User: The target is the MPN domain of UPF0758 protein FN0909 from Fusobacterium nucleatum subsp. nucleatum.

Target sequence: KISNKDILLKYLRNKIGYEEIEKFYVIYLSSSNEVIEFEENSVGTLDRSSVYPREIYKKVINLNAKSIILAHNHPSDNITPSKSDIELTNEIAKGLKNFGALLIEHIIITKNSYFSFLEEGLI

Starting antibody Fv: VH: QVQLQESGPGLVKPSQTLSLTCSFSGFSKSVKYYIDGWIRQPSGKGLEWLAHILENILTFYNPSLKSRLTISKDTSKNQVSLKITSVTAADTAVYFCARGSLDTPEFDSWGQGTLVTVSS VL: DIQMTQSTSSLSASVGDRVTITCRASQSVSNNLNWYQQKPGKAVKLLIYWASNLGSGVPSRFSGSGSGTDYTLTISSLQQEDFATYFCQQTNRIPYTFGQGTKLEIK

Co-folded model of the target and the binder:
């Protein structure tokens, strides 16, 4: 018995779980779970990049997205979210509500495991 | 041997809805989950990605055609369908279905294509 | 939309030659770049995925390289069955666009 989350996790692990540097991705969704955009939201070199909530909000508005999923990889195979991961997630979730949109999930994915903010009650 | 078979009308009149179906056979029972999609190629032109579906969870559409496209999957029949509404001559093309396993979620298996002509 | 440009539309080479086909993206595609082979009357074949990974059952004479915006497909020793049209595709951002194709003709 396999859940819709397990299928999404397998898709994400194989799309981003083997990346050698930390990258952030955003999946922008319509009300009917249509993927409007699935893109890397990272800038920088071969090391960790910053994510800017303002740019996510611009995309939500411009794409008329109803919800988003956040995903990023940890090359170290450590699934523990950092303090900045938690703070960023909370900031984005709050901001999206102001635009009539919802952060429905944030997944940290590695080659062997994952962390779900939703499962752990952090959103 | 894995096989994908497109099925479509061959000829469609302008303003009607084009319906396509892809049937799958020969895939390993141990690979249970797929992305399935549609790509078209107008005569003498390049490939255009139309849509794909991650099982019955998420759909992905080419924005230039989004308002006219519907992709769906019938898991009981092992079939994936695409509908294109309000067709014009610009929709004349060979239509391919394609599949990728979630282990490598890129289109690693394609059908041979079916020609659809939109003509009055 | 990310435009994928294959600057050479047609290329002639002899059996045994090393052939390189190039693909340029209008912005970085972060190695989310596939190469396909298309022959008349046959199903399209995935050759290379994620810039450099060899597709299932694909001969080792095919290889892919590149990063960012510039990617190449290399056939190290051309065989007669390699006469085909080759397309790149990016899968980094919707829509998942293809290059225009490079037709490889064997002399």
């Amino acid at each position: 018995k396999i859940s819709n989350k397990d299928i999404l996790l397998k898709y994400l692990r194989n799309k981003i779980g083997y990346e050698e540097i930390e990258k952030f991705y955003v999946i922008y969704l319509s009300s009917s779970n249509e993927v409007i955009e699935f893109e890397e939201n990272s800038v920088g070199t071969l090391d960790r990049s910053s994510v800017y909530p303002r740019e996510i909000y611009k995309k939500v508005i411009n794409l008329n997205a109803k919800s988003i999923i956040l995903a990023h990889n940890h090359p170290s195979d450590n699934i523990t979210p950092s303090k900045s991961d938690i703070e960023l997630t909370n900031e984005i979730a709050k901001g999206l509500k102001n635009f009539g949109a919802l952060l429905i999930e944030h997944i940290i994915i590695t080659k062997n495991s994952y962390f779900s903010f939703l499962e752990e009650g952090l959103i | 041997q894995v096989q994908l078979q497109e099925s479509g009308p061959g000829l469609v009149k302008p303003s009607q809805t084009l319906s396509l179906t892809c049937s799958f056979s020969g895939f390993s029972k141990s690979v249970k989950y797929y992305i399935d999609g549609w790509i078209r190629q107008p005569s003498g032109k390049g490939l255009e990605w139309l849509a794909h579906i991650l099982e019955n969870i998420l759909t992905f559409y080419n924005p230039s055609l989004k308002s006219r496209l519907t992709i769906s999957k019938d898991t009981s029949k092992n079939q994936v369908s695409l509908k294109i509404t309000s067709v014009t001559a610009a929709d004349t093309a060979v239509y391919f279905c394609a599949r990728g396993s979630l282990d490598t979620p890129e289109f690693d298996s394609w059908g041979q294509g079916t020609l659809v002509t939109v003509s009055s | 939309d990310i435009q994928m440009t294959q600057s050479t539309s047609s290329l002639s080479a002899s059996v045994g030659d090393r052939v390189t086909i190039t693909c340029r993206a209008s912005q970085s595609v972060s190695n989310n770049l596939n190469w396909y082979q298309q022959k008349p009357g046959k199903a399209v074949k995935l050759l290379i995925y994620w810039a450099s990974n060899l597709g299932s059952g694909v001969p080792s004479r095919f290889s892919g390289s590149g990063s960012g915006t510039d990617y190449t497909l290399t056939i190290s020793s051309l065989q007669q069955e390699d006469f085909a049209t080759y397309f790149c595709q990016q899968t980094n951002r919707i829509p998942y666009t293809f290059g225009q194709g490079t037709k490889l003709e064997i002399k």

Reply: All structures and binding outcomes discussed here are computed predictions, not experimental measurements.

User: With each chain numbered sequentially, where does the heavy-chain I57R design land relative to the starting sequence?

Reply: Far below it in predicted binding. Heavy-chain I57, in CDR-H2, rests against N4 and I7 on a target helix. With arginine there, no reliable binding pose emerges. A plausible inference is that a long, charged side chain suits this spot poorly because target I7 offers a nonpolar surface. The starting design remains the parent sequence.

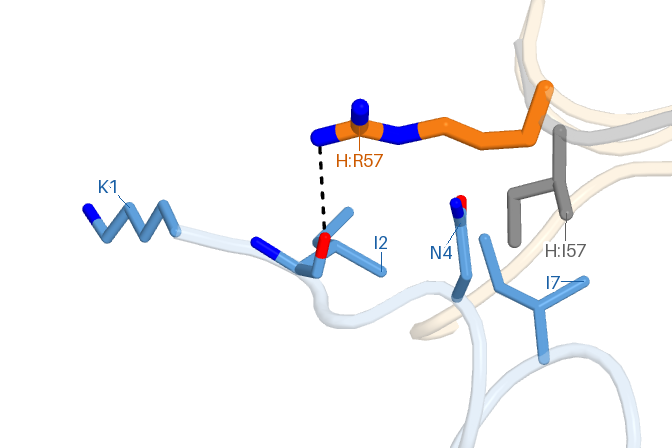
Heavy-chain I57R near target K1, I2, N4 and I7, with the old side chain in gray, the new one in orange and target residues in blue. The close-ups each come from a single predicted structure, whose polar contacts are dashed; only those that persist from model to model count as bonds in the text.

User: Does heavy-chain L54Y/T59K with light-chain I94R outperform the parent sequence at binding?

Reply: No, it is predicted to underperform badly and is dropped. In the parent sequence, heavy-chain L54 lies against target I7 and Y11, heavy-chain T59 forms backbone-to-backbone hydrogen bonds with target N33 and V35, and light-chain I94 touches target V35. The variant cannot be placed with confidence. Extra bulk and charge around these largely nonpolar contacts may be responsible, but no substitution can be singled out.

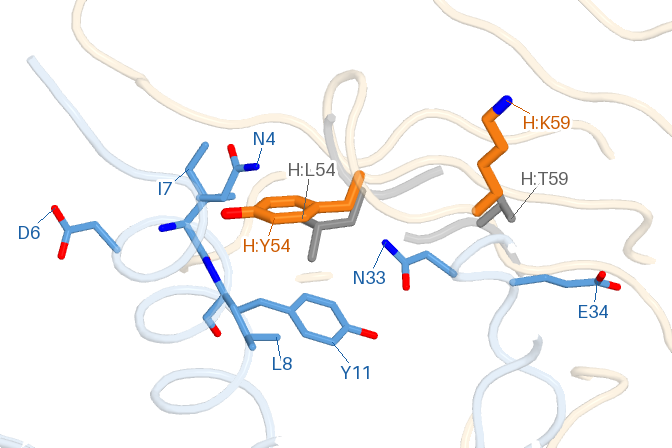
Heavy-chain L54Y/T59K laid onto the parent's pose, with target residues including I7, Y11, N33 and E34.

User: How does light-chain N92H alter the way the antibody recognises the target?

Reply: Predicted recognition improves greatly, and this design becomes the parent sequence. Light-chain N92, in CDR-L3, only grazes target F38, while histidine brushes target F38 and E40. Its polar ring may suit a site with aromatic and acidic neighbours, but such faint contacts do not explain so large a gain.

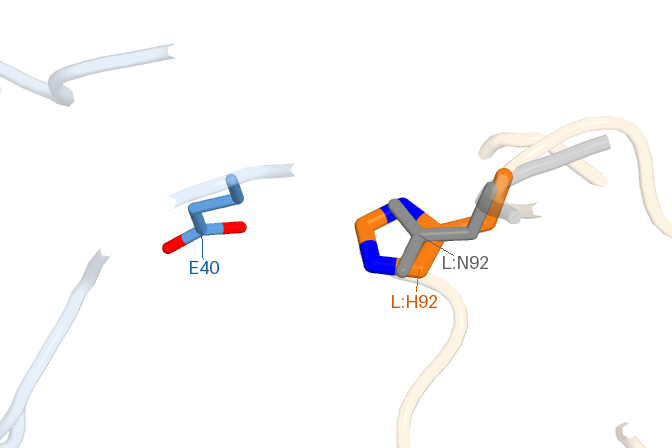
Light-chain N92H beside target E40.

User: Where does heavy-chain T59I land relative to this new parent sequence?

Reply: Far below it, according to the prediction, so threonine stays. Isoleucine keeps the backbone hydrogen bond to target V35 but loses the one to N33. Heavy-chain L58 also comes away from target N33, and light-chain I94 from target V35. Replacing a hydroxyl with a larger hydrocarbon group may disturb how this stretch of CDR-H2 lies along the target loop.

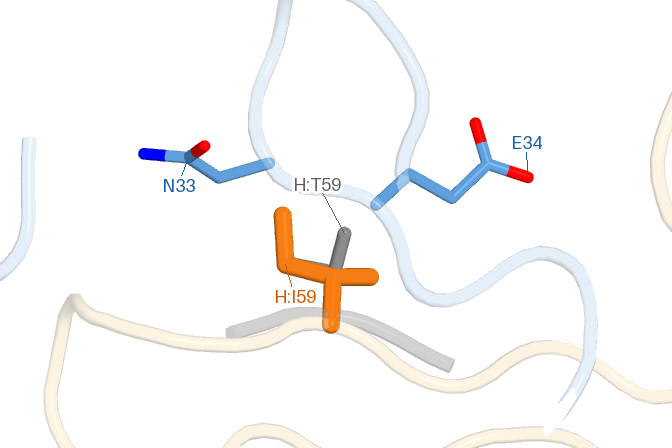
Heavy-chain T59I beside target N33 and E34.

User: Does heavy-chain Y61K bind better than the parent sequence?

Reply: No, it is expected to bind much worse and is set aside. Lysine still lies against target E34, as the CDR-H2 tyrosine does, but the salt bridge between E34 and heavy-chain framework residue K66 disappears. The added positive charge may upset that pairing without supplying a replacement.

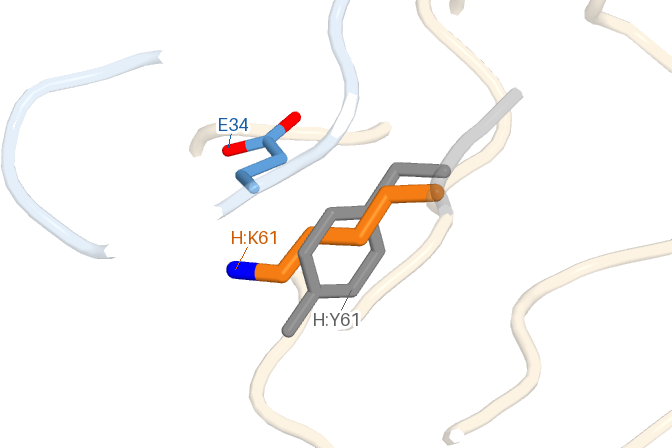
Heavy-chain Y61K beside target E34.

User: What does heavy-chain Y33W/D103Q with light-chain Y96D do to recognition?

Reply: Modelled recognition worsens sharply, and the parent sequence stands. Before the change, heavy-chain Y33 in CDR-H1 contacts target I2, I7 and K10, heavy-chain D103 in CDR-H3 forms a salt bridge with K10, and light-chain Y96 skims target Y11 and K15. Afterwards there is no dependable pose. Neutral glutamine cannot keep the salt bridge, though the larger ring or the new acid could matter as much.

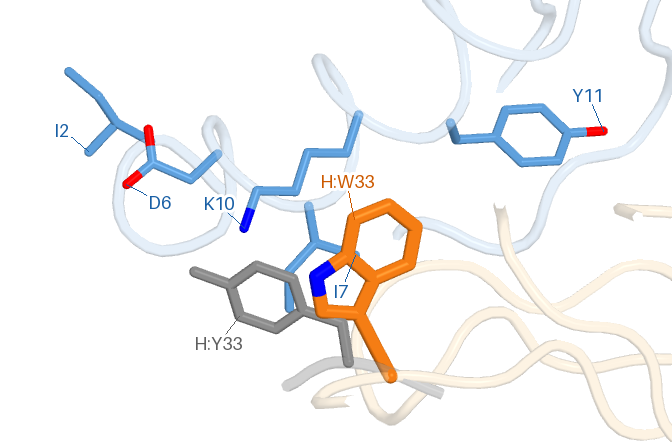
Heavy-chain Y33W among target I2, D6, I7, K10 and Y11.

User: Where does heavy-chain P105E fall against the parent sequence?

Reply: Far below it in predicted binding, so it is not kept. The CDR-H3 proline hardly reaches target N14, whereas glutamate forms a salt bridge with target K15. Heavy-chain K32 and Y33 also pick up target D6, and light-chain Y96 hydrogen-bonds to target K15. However, packing is lost between heavy-chain Y33 and target I2, heavy-chain L102 and target Y11, and light-chain I94 and target V35. The new, mostly polar contacts apparently fail to make up for that nonpolar packing.

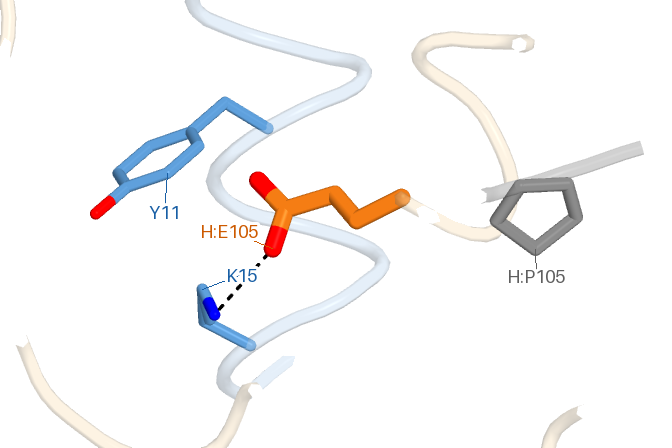
Heavy-chain P105E with target Y11 and K15, the parent laid onto the new pose.

User: Does heavy-chain T59P/P105A with light-chain R93E outperform the parent sequence?

Reply: No, it underperforms by a wide predicted margin and is discarded. Its pose is uncertain, so only the old contacts offer clues. Heavy-chain T59 pairs with the backbone of target N33 and V35, and proline lacks the amide hydrogen that such pairing can need. Light-chain R93 forms salt bridges with target E37 and E39, which glutamate would probably repel. Heavy-chain P105 has little contact to lose, but the effects cannot be separated.

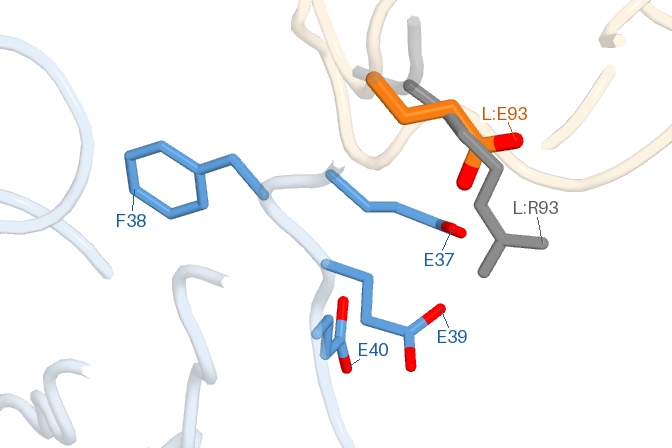
Light-chain R93E laid onto the parent's pose, near target E37, F38, E39 and E40.

User: How does heavy-chain T59I/Y61H with light-chain I94D alter recognition?

Reply: It becomes much worse in the prediction, leaving the parent sequence unchanged. Heavy-chain I59 keeps the backbone bonds to target N33 and V35 this time, so a broken bond is not an inevitable result of isoleucine. Heavy-chain H61 still touches target E34 and adds a hydrogen bond to it. Light-chain R93 gains a salt bridge to target E40, and light-chain Y96 a hydrogen bond to target K15. Light-chain I94D, though, gives up the contact with target V35 and finds no stable partner. Charge beside that valine may be costly, but heavy-chain T59I is already harmful alone.

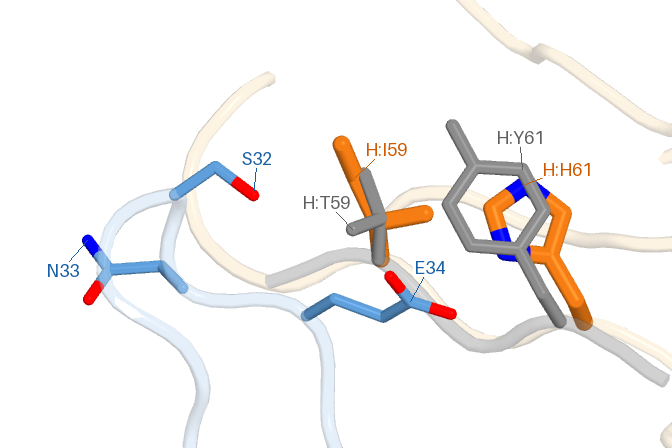
Heavy-chain T59I/Y61H beside target S32, N33 and E34.

User: Where does heavy-chain F60Y land relative to the parent sequence?

Reply: Far below it in computed binding, so phenylalanine stays. This CDR-H2 ring sits against target Y11 and V35, and the tyrosine design has no trustworthy pose. Since the only addition is a hydroxyl, the site probably lacks either the room or a hydrogen-bonding partner for it.

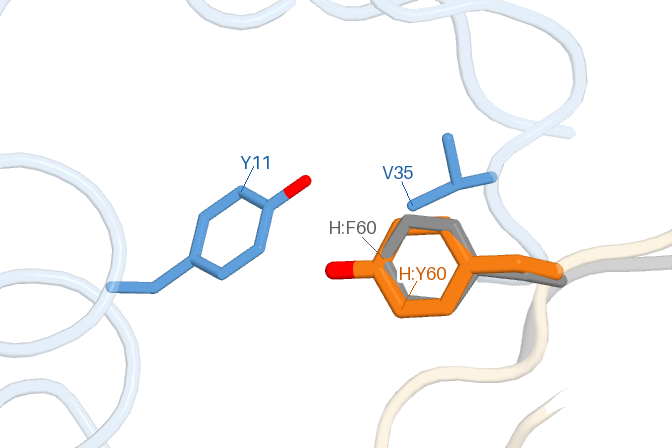
Heavy-chain F60Y with target Y11 and V35.

User: Does heavy-chain P105L outperform the parent sequence at binding?

Reply: No, they are predicted to perform alike, and the parent sequence is retained. Where proline only skirts target N14, leucine settles against target Y11, N14 and K15. Meanwhile, heavy-chain Y33 loses its contact with target I2, so the gain and loss may cancel.

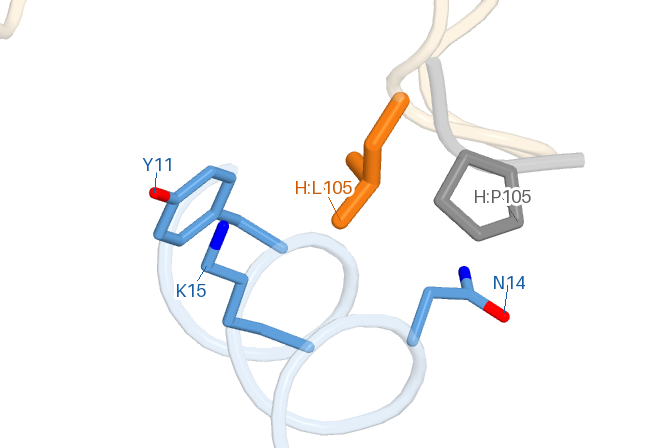
Heavy-chain P105L beside target Y11, N14 and K15.

User: How does heavy-chain I57W/T59L/P105L change recognition?

Reply: Predicted recognition improves, and this design becomes the parent sequence. Heavy-chain W57 keeps isoleucine's contacts with target N4 and I7 and extends to L8 and N33. Heavy-chain L59 preserves the backbone bonds to target N33 and V35 while adding packing against N33 and E34. Heavy-chain L105 rests on target Y11 and N14.

The pose also shifts. Heavy-chain E55 gains target I2, heavy-chain Y33 leaves target I7 and K10, and heavy-chain L58 leaves target N33. Broader packing across helix and loop plausibly explains the improvement. P105L alone makes little difference, which hints at the CDR-H2 pair, but the gain belongs to the combination.

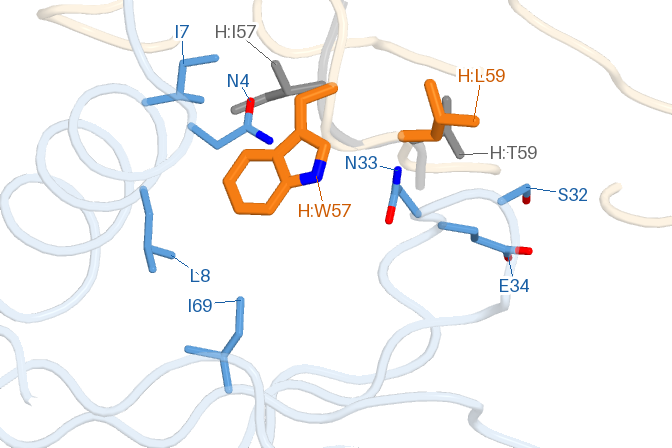
Heavy-chain I57W/T59L with target residues including N4, I7, L8, N33 and E34.

User: Where does light-chain T91D land relative to the updated parent sequence?

Reply: On par in predicted binding, so threonine is kept. Either residue at this CDR-L3 position makes a backbone hydrogen bond to target K15. That bond appears indifferent to the swap, and aspartate gains no salt bridge with the lysine.

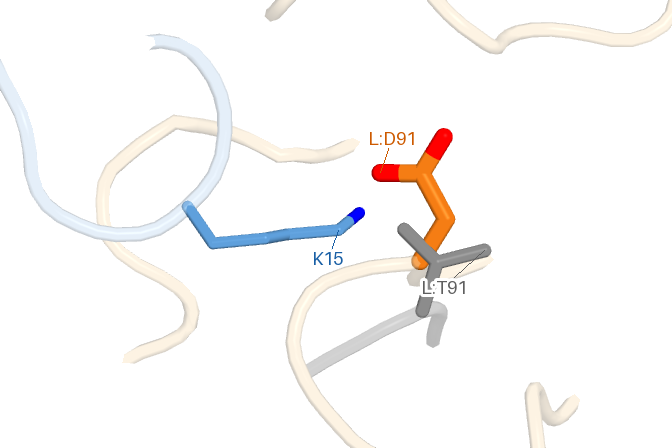
Light-chain T91D beside target K15.

User: Does heavy-chain W57M outperform the parent sequence?

Reply: No, its predicted binding is much poorer, and tryptophan stays. Methionine still meets target N4, I7 and L8 but misses N33. Heavy-chain E55 loses target I2, and heavy-chain T104 loses its backbone hydrogen bond to target N14. Heavy-chain K66 adds packing against target E34, while light-chain R93 gains a salt bridge with target E37 but approaches the like charge of target K59. The broad, rigid indole may brace the helix and loop contacts in a way that flexible methionine cannot.

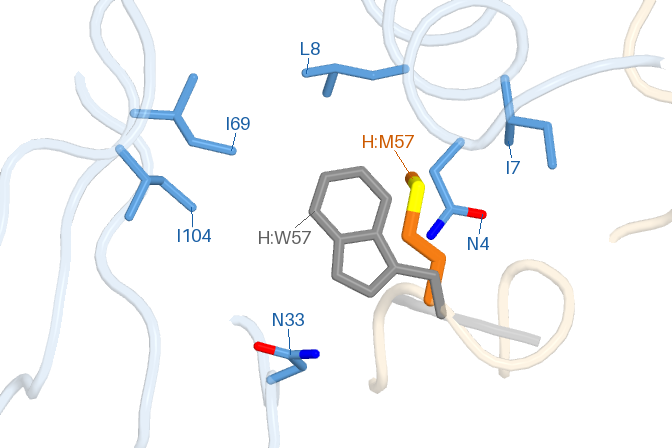
Heavy-chain W57M among target N4, I7, L8, N33, I69 and I104.

User: Which design is best overall, and what does this target want from a binder?

Reply: The best carries heavy-chain I57W/T59L/P105L and light-chain N92H. It is predicted to bind far better than the starting antibody, with a confidently modelled interface.

Final sequence: VH: QVQLQESGPGLVKPSQTLSLTCSFSGFSKSVKYYIDGWIRQPSGKGLEWLAHILENWLLFYNPSLKSRLTISKDTSKNQVSLKITSVTAADTAVYFCARGSLDTLEFDSWGQGTLVTVSS VL: DIQMTQSTSSLSASVGDRVTITCRASQSVSNNLNWYQQKPGKAVKLLIYWASNLGSGVPSRFSGSGSGTDYTLTISSLQQEDFATYFCQQTHRIPYTFGQGTKLEIK

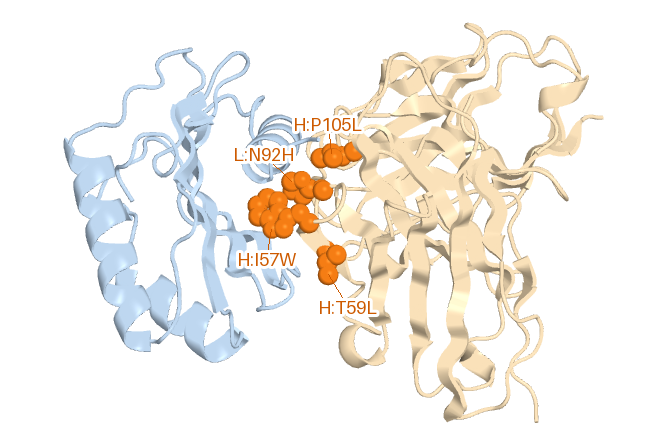
The whole final complex, with the target in pale blue, the antibody in pale orange and side chains that differ from the start as orange spheres.

The predictions favor a largely hydrophobic CDR-H2 spanning the target's N4 to K15 helix and N33 to V35 loop. On the heavy chain, that means a broad aromatic at 57, phenylalanine at 60 against target Y11 and V35, and leucine at 54 against target I7 and Y11. Heavy-chain position 59 pairs with the target backbone and accepts threonine, or leucine alongside W57 and L105.

Around this core, they favor keeping heavy-chain Y61 and K66 on target E34, an acid at heavy-chain 103 for target K10, and backbone bonds from heavy-chain T104 and light-chain T91 to target N14 and K15, respectively. Histidine is strongly preferred to asparagine at light-chain 92, for reasons the contacts leave unclear.

On the heavy chain, they disfavor arginine or methionine at 57, isoleucine at 59, tyrosine at 60, lysine at 61 and glutamate at 105. More broadly, they favor preserving nonpolar packing over trading it for extra salt bridges or hydrogen bonds.